# Nanobody substitutions against a pyrophosphokinase

The target is 2-amino-4-hydroxy-6-hydroxymethyldihydropteridine pyrophosphokinase from unclassified Desulfobacteraceae.

Target sequence: MTHTVYIAIGSNLGDKLSNCRKGIELLEKSGVSILACSHFYKTDPVDYADQDRFINAAVKAETDLSPLLLLKALKSIEKQAGRVETVRFGPRVLDMDIIFYDDLTMDEAGLTIPHPRMHKRGFVLTPICDIAPEFIHPVLTQTMTELLKQFDNDSPHEVSLYR

Starting nanobody, numbered sequentially: QVQLQESGGGLVQPGGSLRLSCAASGRTSNINTMSWFRQAPGKEREFVAVAFVFIGVTFYADSVQGRFTVSRDDAKNTVYLQMNSLKPEDTAVYYCAIRQSYRGRSPSTYWGQGTQVTVSS

Backbone model:
Amino acid sequence: MTHTVYIAIGSNLGDKLSNCRKGIELLEKSGVSILACSHFYKTDPVDYADQDRFINAAVKAETDLSPLLLLKALKSIEKQAGRVETVRFGPRVLDMDIIFYDDLTMDEAGLTIPHPRMHKRGFVLTPICDIAPEFIHPVLTQTMTELLKQFDNDSPHEVSLYR
Amino acid sequence: QVQLQESGGGLVQPGGSLRLSCAASGRTSNINTMSWFRQAPGKEREFVAVAFVFIGVTFYADSVQGRFTVSRDDAKNTVYLQMNSLKPEDTAVYYCAIRQSYRGRSPSTYWGQGTQVTVSS
Repeated sequence: MTHTVYIAIGSNLGDKLSNCRKGIELLEKSGVSILACSHFYKTDPVDYADQDRFINAAVKAETDLSPLLLLKALKSIEKQAGRVETVRFGPRVLDMDIIFYDDLTMDEAGLTIPHPRMHKRGFVLTPICDIAPEFIHPVLTQTMTELLKQFDNDSPHEVSLYR
Repeated sequence: QVQLQESGGGLVQPGGSLRLSCAASGRTSNINTMSWFRQAPGKEREFVAVAFVFIGVTFYADSVQGRFTVSRDDAKNTVYLQMNSLKPEDTAVYYCAIRQSYRGRSPSTYWGQGTQVTVSS
């Protein structure tokens, strides 16, 4: 049985855009079919510390992997990306998080779905609105567009288009 | 067009071992995963193990972790499930499954016919 999933992707070390694209490629090769990919975005810090900025995107995909197997696949892909380029500096070369898995709610074994802080993160909400503006959060019962508006009202817009 | 053939099932005593094989033939390009599932009588089919072909990692259900090992022979397009320290609760029909990208974005899952494993005194 296939499931619709939304995955946040980011990188803040090395060739950030290339790292994100490699993660997407490895997802596809793992049997996670990419249906849509957002634009890439960057965080605008107060002091313009470009080396600390994340490049962020989101993908809509289909998979028959269970939530826990999907998480394990994502973590393995992260390690492979980090191992090649940043073994000494840790695993921040590539981050991938499950944001939604169908309309499932769960909180077990180190995995919470929907992601518990996605609605407080412009770098998640902004790219998700590219690909699923009308998707309704299964717990908050609001669309991605509505959540982004609430985020923008509470916090200055910190995210800008990268590509 | 991929065809799957399982083998290696049978009757075994508790604590014993079996090795299952699943040979893929026909269209075997672009295989993403090779997996084992099982179904006990009156129960839903459940995940046992998976091998991710391209990222080269394996994962197991908690109930079999440390007892079962999945391995692959890429030259033969065959996945194996080595089952050690078998318990009566491992009794089930075991199914091989592969997920394969075919002509586009919608990968398909293909299933074998299953092989019976019975763990009994």

All structures and binding effects here are computed, and none has been tested experimentally.

## CDR2 and the target helices

What does I55G do to the starting nanobody, our initial template? In CDR2, I55 rests against target L26 and I77, and its backbone hydrogen-bonds to Q80.

Prediction: The design is a poorer predicted binder, so I55 stays. It has no reliable placement on the target. Glycine probably leaves the hydrophobic patch uncovered and loosens the loop.

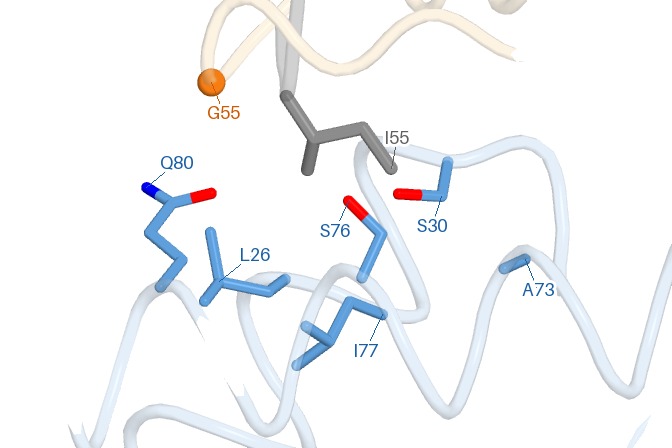
I55G near target L26, I77 and Q80, with the old side chain gray, the new residue orange and target residues blue. In every panel, a dashed line is a polar contact in that particular model; the description keeps to bonds found in a majority of the models.

What happens with S29D and I55L together? Binder S29, in CDR1, has no steady target contact, while I55 meets target L26, I77 and Q80.

Prediction: This design is predicted to bind better and becomes the template. Binder D29 also lacks a steady contact, while L55 lies against target S30, A73 and I77. Leucine's shape may suit this largely nonpolar patch, though neither substitution is tested alone.

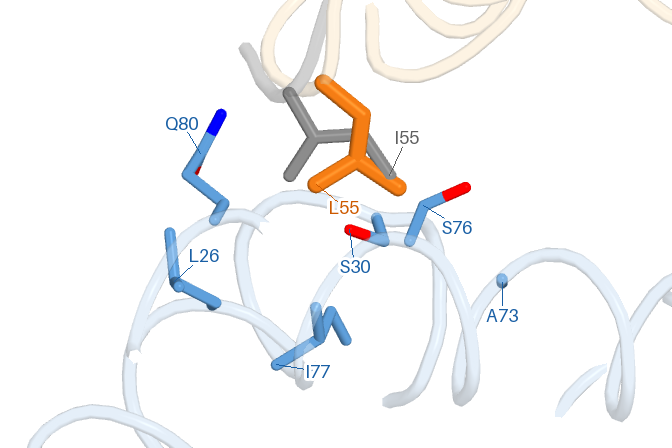
I55L among target L26, S30, A73 and I77.

How do F54K and L55I fare? In CDR2, F54 leans on target K29, and L55 touches target S30, A73 and I77.

Prediction: The pair is predicted to diminish binding greatly and is dropped. No dependable bound arrangement emerges. Isoleucine is accommodated in the starting design, so suspicion falls on K54, which replaces an aromatic ring with a positive charge beside the target's lysine.

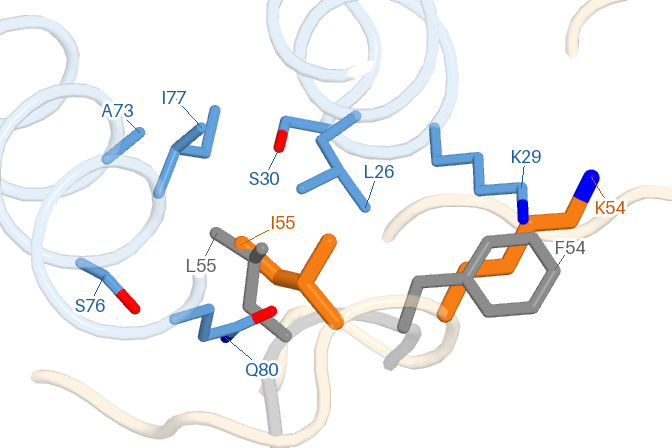
F54K and L55I near target K29, S30, A73 and I77.

What does adding a hydroxyl through F59Y do? The ring of F59, in CDR2, lies against target K72.

Prediction: The design is predicted to bind worse, and F59 stays. Y59 keeps the contact and adds hydrogen bonds to target S76 and the K72 backbone. These gains do not explain the outcome, although the bonds may fail to repay the cost of stripping water from the hydroxyl.

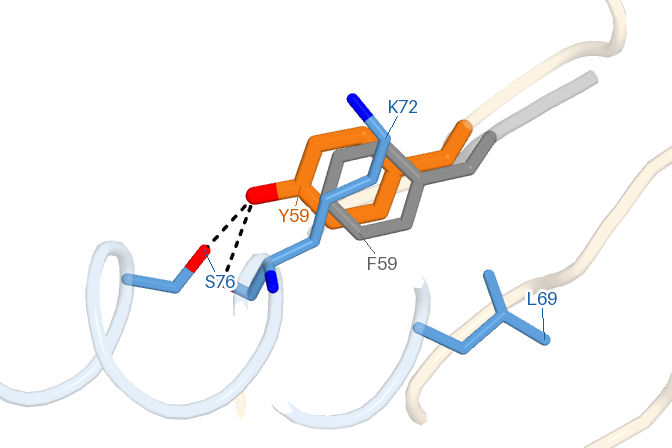
F59Y beside target L69, K72 and S76.

And what of F54Y, on the ring that meets target K29?

Prediction: Predicted binding is essentially unchanged, and the template keeps F54. Y54 still touches target K29, suggesting that either ring can cover the lysine's hydrocarbon stretch.

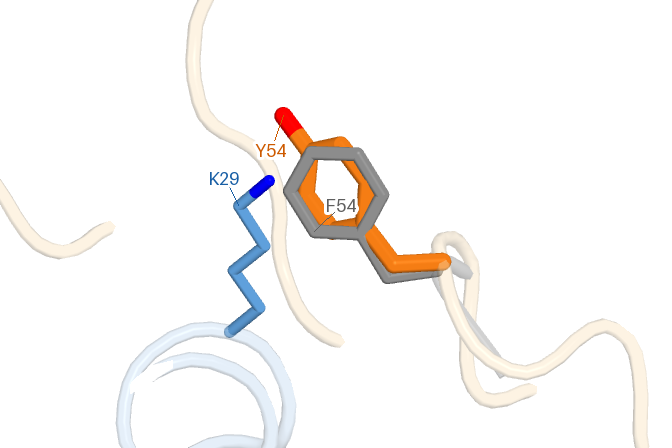
F54Y beside target K29.

## The target loops and their surroundings

What follows from R99T in CDR3? R99 touches target G31 and D64, hydrogen-bonding to the G31 backbone and forming a salt bridge with D64.

Prediction: The substitution is predicted to boost binding greatly, and this design becomes the template. T99 only grazes target G31, but binder P107 gains contacts with target T2 and T63. Removing the long arginine may let CDR3 settle closer, outweighing the lost salt bridge.

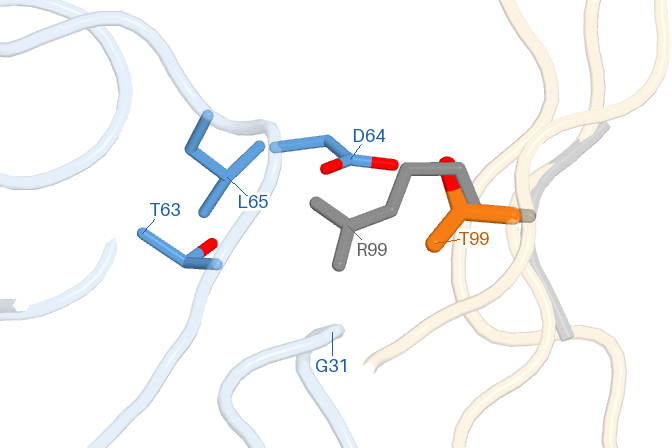
R99T near target G31, T63, D64 and L65.

How does the template respond to F59P with T109S? Binder F59 meets target K72, and T109 in CDR3 hydrogen-bonds to target D64.

Prediction: The result is a far poorer predicted binder and is set aside. S109 preserves the hydrogen bond, P59 touches target L69 and K72, and binder V50 gains contact with L69. Proline is the likelier cause, since it removes the aromatic surface and constrains the backbone, but the two effects are not separated.

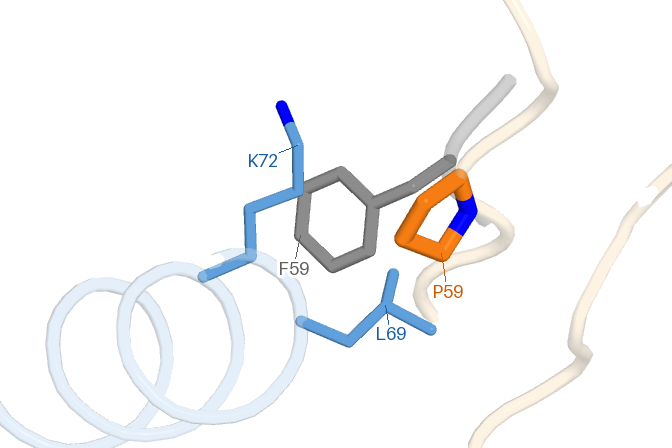
F59P beside target L69 and K72.

What if CDR3 takes S101D and G104E? S101 touches target G31 and hydrogen-bonds to the E28 backbone, while G104 brushes target I34 and L35.

Prediction: This design is predicted to bind much worse, and neither substitution is kept. Its position on the target is uncertain. Aspartate cannot donate serine's hydrogen bond and may be repelled by target E28, while glutamate may crowd a spot suited to glycine. Either could be responsible.

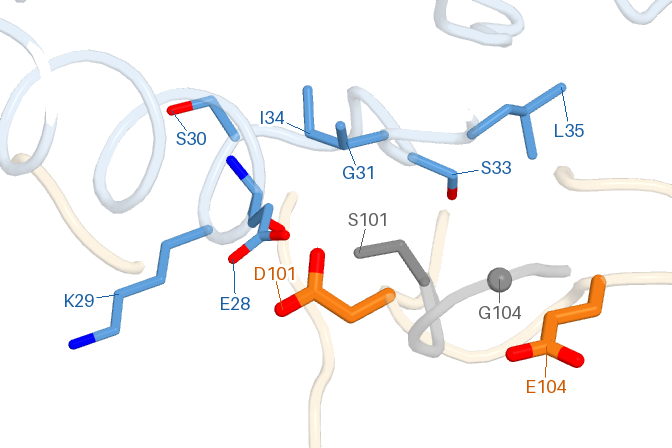
S101D and G104E, overlaid on the template's pose, near target E28, G31, I34 and L35.

What comes of combining N32K with F59L? In CDR1, N32 lies along target K29, S30 and G31 and hydrogen-bonds to the K29 backbone. Binder F59 covers target K72.

Prediction: Together they are predicted to diminish binding sharply, so the template stands. K32 still touches target K29 and G31 but loses S30 and the hydrogen bond, and binder S101 loses its bond to target E28. L59 still reaches target K72. Disrupted backbone bonds, the missing ring or both may account for the decline.

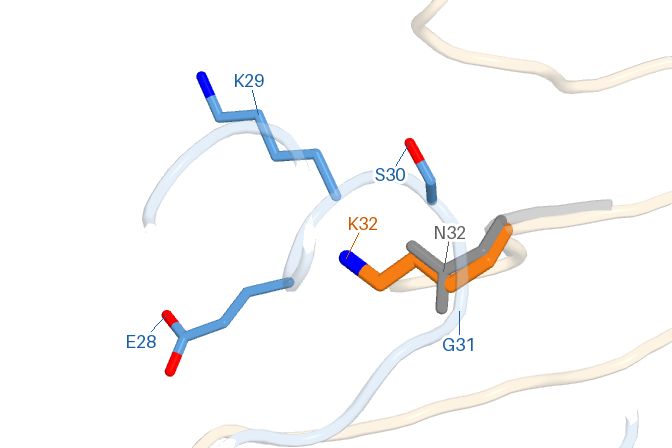
N32K near target E28, K29, S30 and G31.

## Contacts at target K72 and E28

What does F59N do by itself, placing a small amide where the ring meets target K72?

Prediction: It gives a much poorer predicted binder and is not adopted. N59 remains in contact with target K72, but probably offers too little nonpolar surface to the lysine's carbon chain.

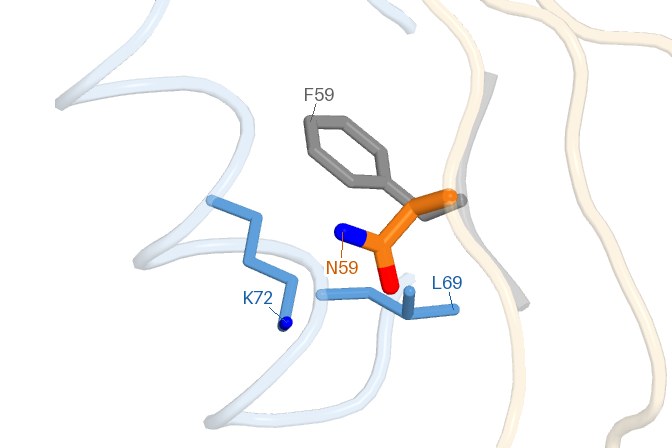
F59N beside target L69 and K72.

How does S101T affect the CDR3 position that touches target G31 and bonds to the E28 backbone?

Prediction: The design is predicted to bind about as well as the template, which retains S101. T101 keeps both interactions, presumably because it also has a small side chain with a hydroxyl. Nearby, binder N32 shifts its hydrogen bond from the backbone of target K29 to that of E28 and loses contact with G31.

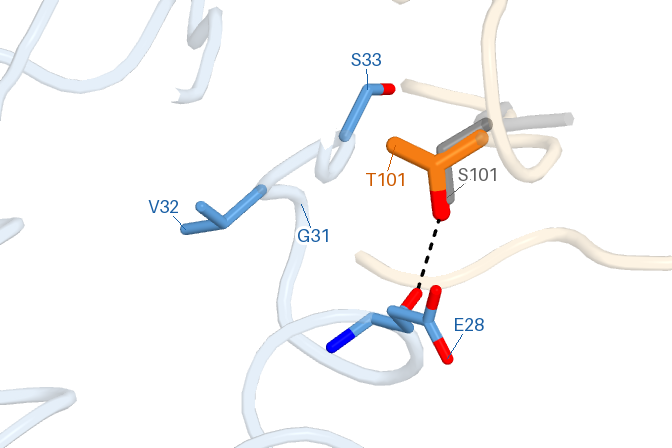
S101T near target E28, G31, V32 and S33.

What happens when F59L alone replaces the ring against target K72?

Prediction: The design is predicted to bind far worse, so F59 remains. L59 still touches target K72, which suggests that hydrophobic contact is insufficient and a broad, flat ring matters. This loss could also explain the earlier N32K and F59L result, leaving the effect of N32K unresolved.

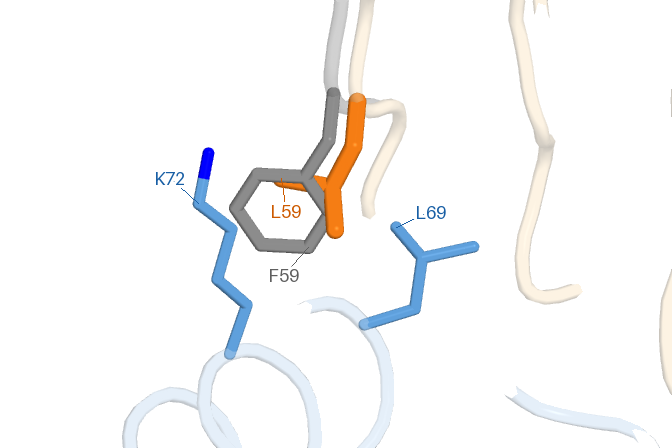
F59L beside target L69 and K72.

## The target strands and the CDR2 face

What is the effect of F59K with P107T? Binder F59 rests on target K72, and P107 in CDR3 sits against target T2, E62 and T63.

Prediction: The combination is predicted to diminish binding greatly and is discarded. The model finds no trustworthy placement. K59 may repel target K72, and T107 may relax a loop shape held by proline, but their shares are unknown.

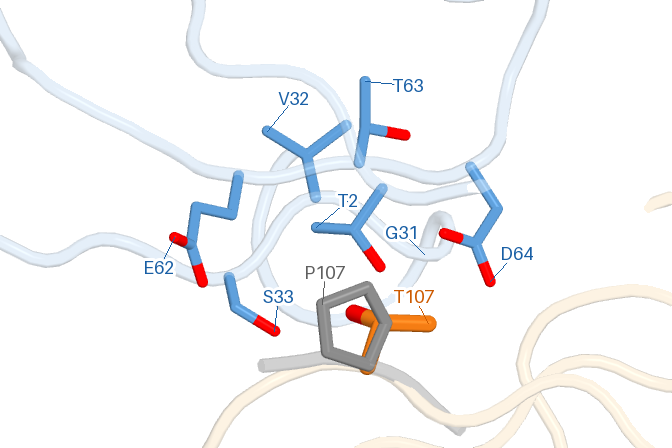
P107T, overlaid on the template's pose, near target T2, E62 and T63.

How does CDR2 respond to F52I and F54W? F52 contacts target S30, L65 and A73, while F54 contacts target K29.

Prediction: This is a far poorer predicted binder, and both phenylalanines stay. The nanobody sits differently, with I52 retaining only target S30. W54 reaches target L26, K29, I77 and Q80 and hydrogen-bonds to S30. The smaller isoleucine may leave a hydrophobic gap, or the bulky tryptophan may displace the loop despite its added contacts.

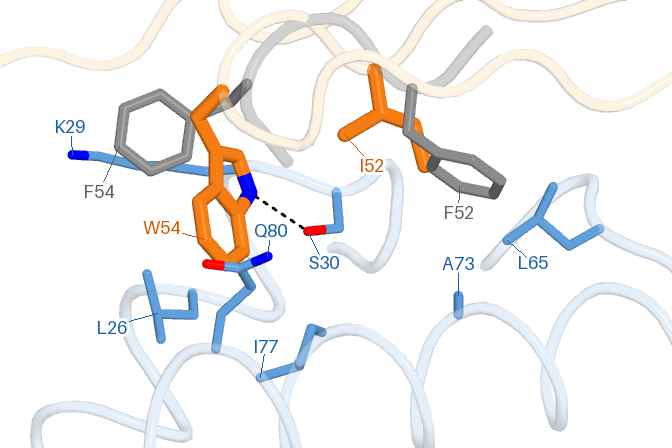
F52I and F54W among target L26, K29, S30, L65, A73 and I77.

What about V50Q in CDR2 with Y102W in CDR3? V50 only skims target L69, and Y102 has marginal contact with target S33.

Prediction: The design is predicted to bind much worse and is not carried forward. Q50 lightly touches target L65 and L69, the W102 backbone hydrogen-bonds to target S33, and binder N32 loses contact with target G31. A polar amide beside two leucines may be costly, but these modest contact changes do not clearly explain so large a drop.

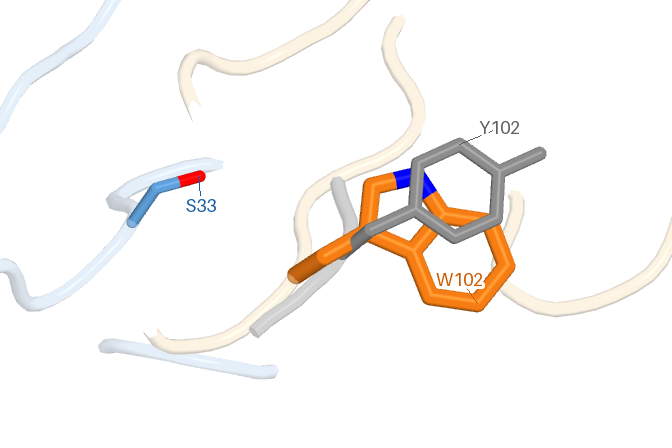
Y102W beside target S33.

What does P107D do where the binder's proline meets target T2, E62 and T63?

Prediction: It is predicted to diminish binding severely, so P107 stays. D107 trades those contacts for hydrogen bonds to target S33. Binder N32 and S101 lose their bonds to the target backbone, and L55 loses contact with target S30. Greater loop flexibility, perhaps with repulsion from target E62 and D64, may unsettle the wider interface.

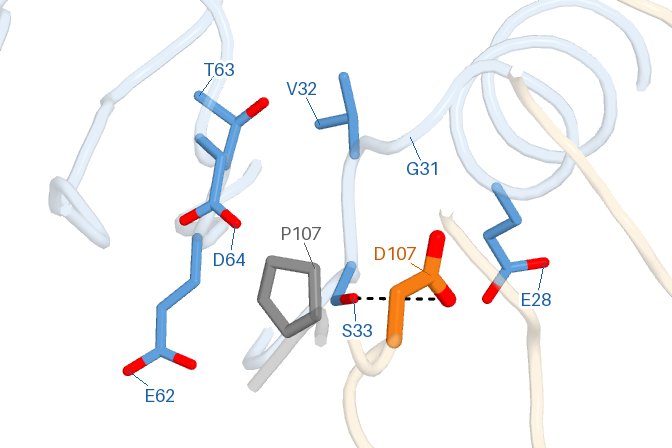
P107D near target T2, S33, E62, T63 and D64.

## The whole interface

The best design carries S29D, I55L and R99T and is predicted to bind far better than the starting nanobody, with a confidently modeled interface.

Its sequence: QVQLQESGGGLVQPGGSLRLSCAASGRTDNINTMSWFRQAPGKEREFVAVAFVFLGVTFYADSVQGRFTVSRDDAKNTVYLQMNSLKPEDTAVYYCAITQSYRGRSPSTYWGQGTQVTVSS

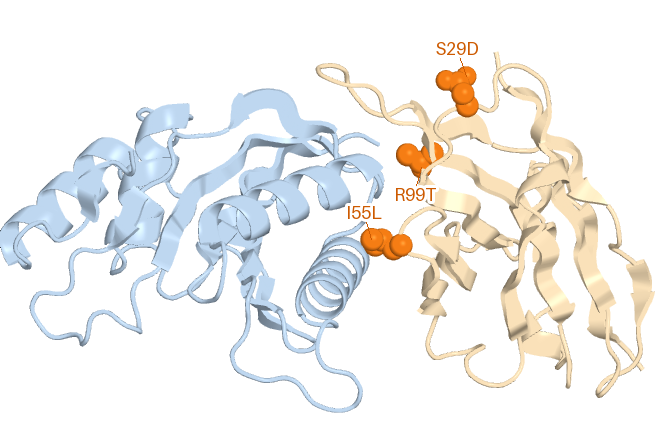
The final complex, with the target pale blue, the binder pale orange and the side chains changed by S29D, I55L and R99T as orange spheres.

Against the target's helices and adjoining loops, the predictions favor a nonpolar binder surface. Position 59 has the clearest preference, with phenylalanine against target K72 outperforming tyrosine, leucine and asparagine. Position 54 accepts phenylalanine or tyrosine against target K29, while L55 covers target L26, S30 and I77. Binder F52 meets target S30, L65 and A73, and the untested framework residue F47 meets target L69.

Along the target's loops and strands, the predictions favor compact side chains: threonine over arginine at binder position 99, serine or threonine at 101, and proline at 107. Binder N32 and S101 hydrogen-bond to the target backbone, while the R105 backbone, S106 and T109 bond to target S33, E62 and D64, respectively.

The predictions argue against glycine at binder position 55, aspartate at 107 and replacing F59. Less firmly, because the evidence comes from paired substitutions, they discourage lysines facing target K29 or K72, acidic residues at 101 and 104, and redistributing bulk between 52 and 54. Overall, they favor close shape matching over additional hydrogen bonds or a salt bridge.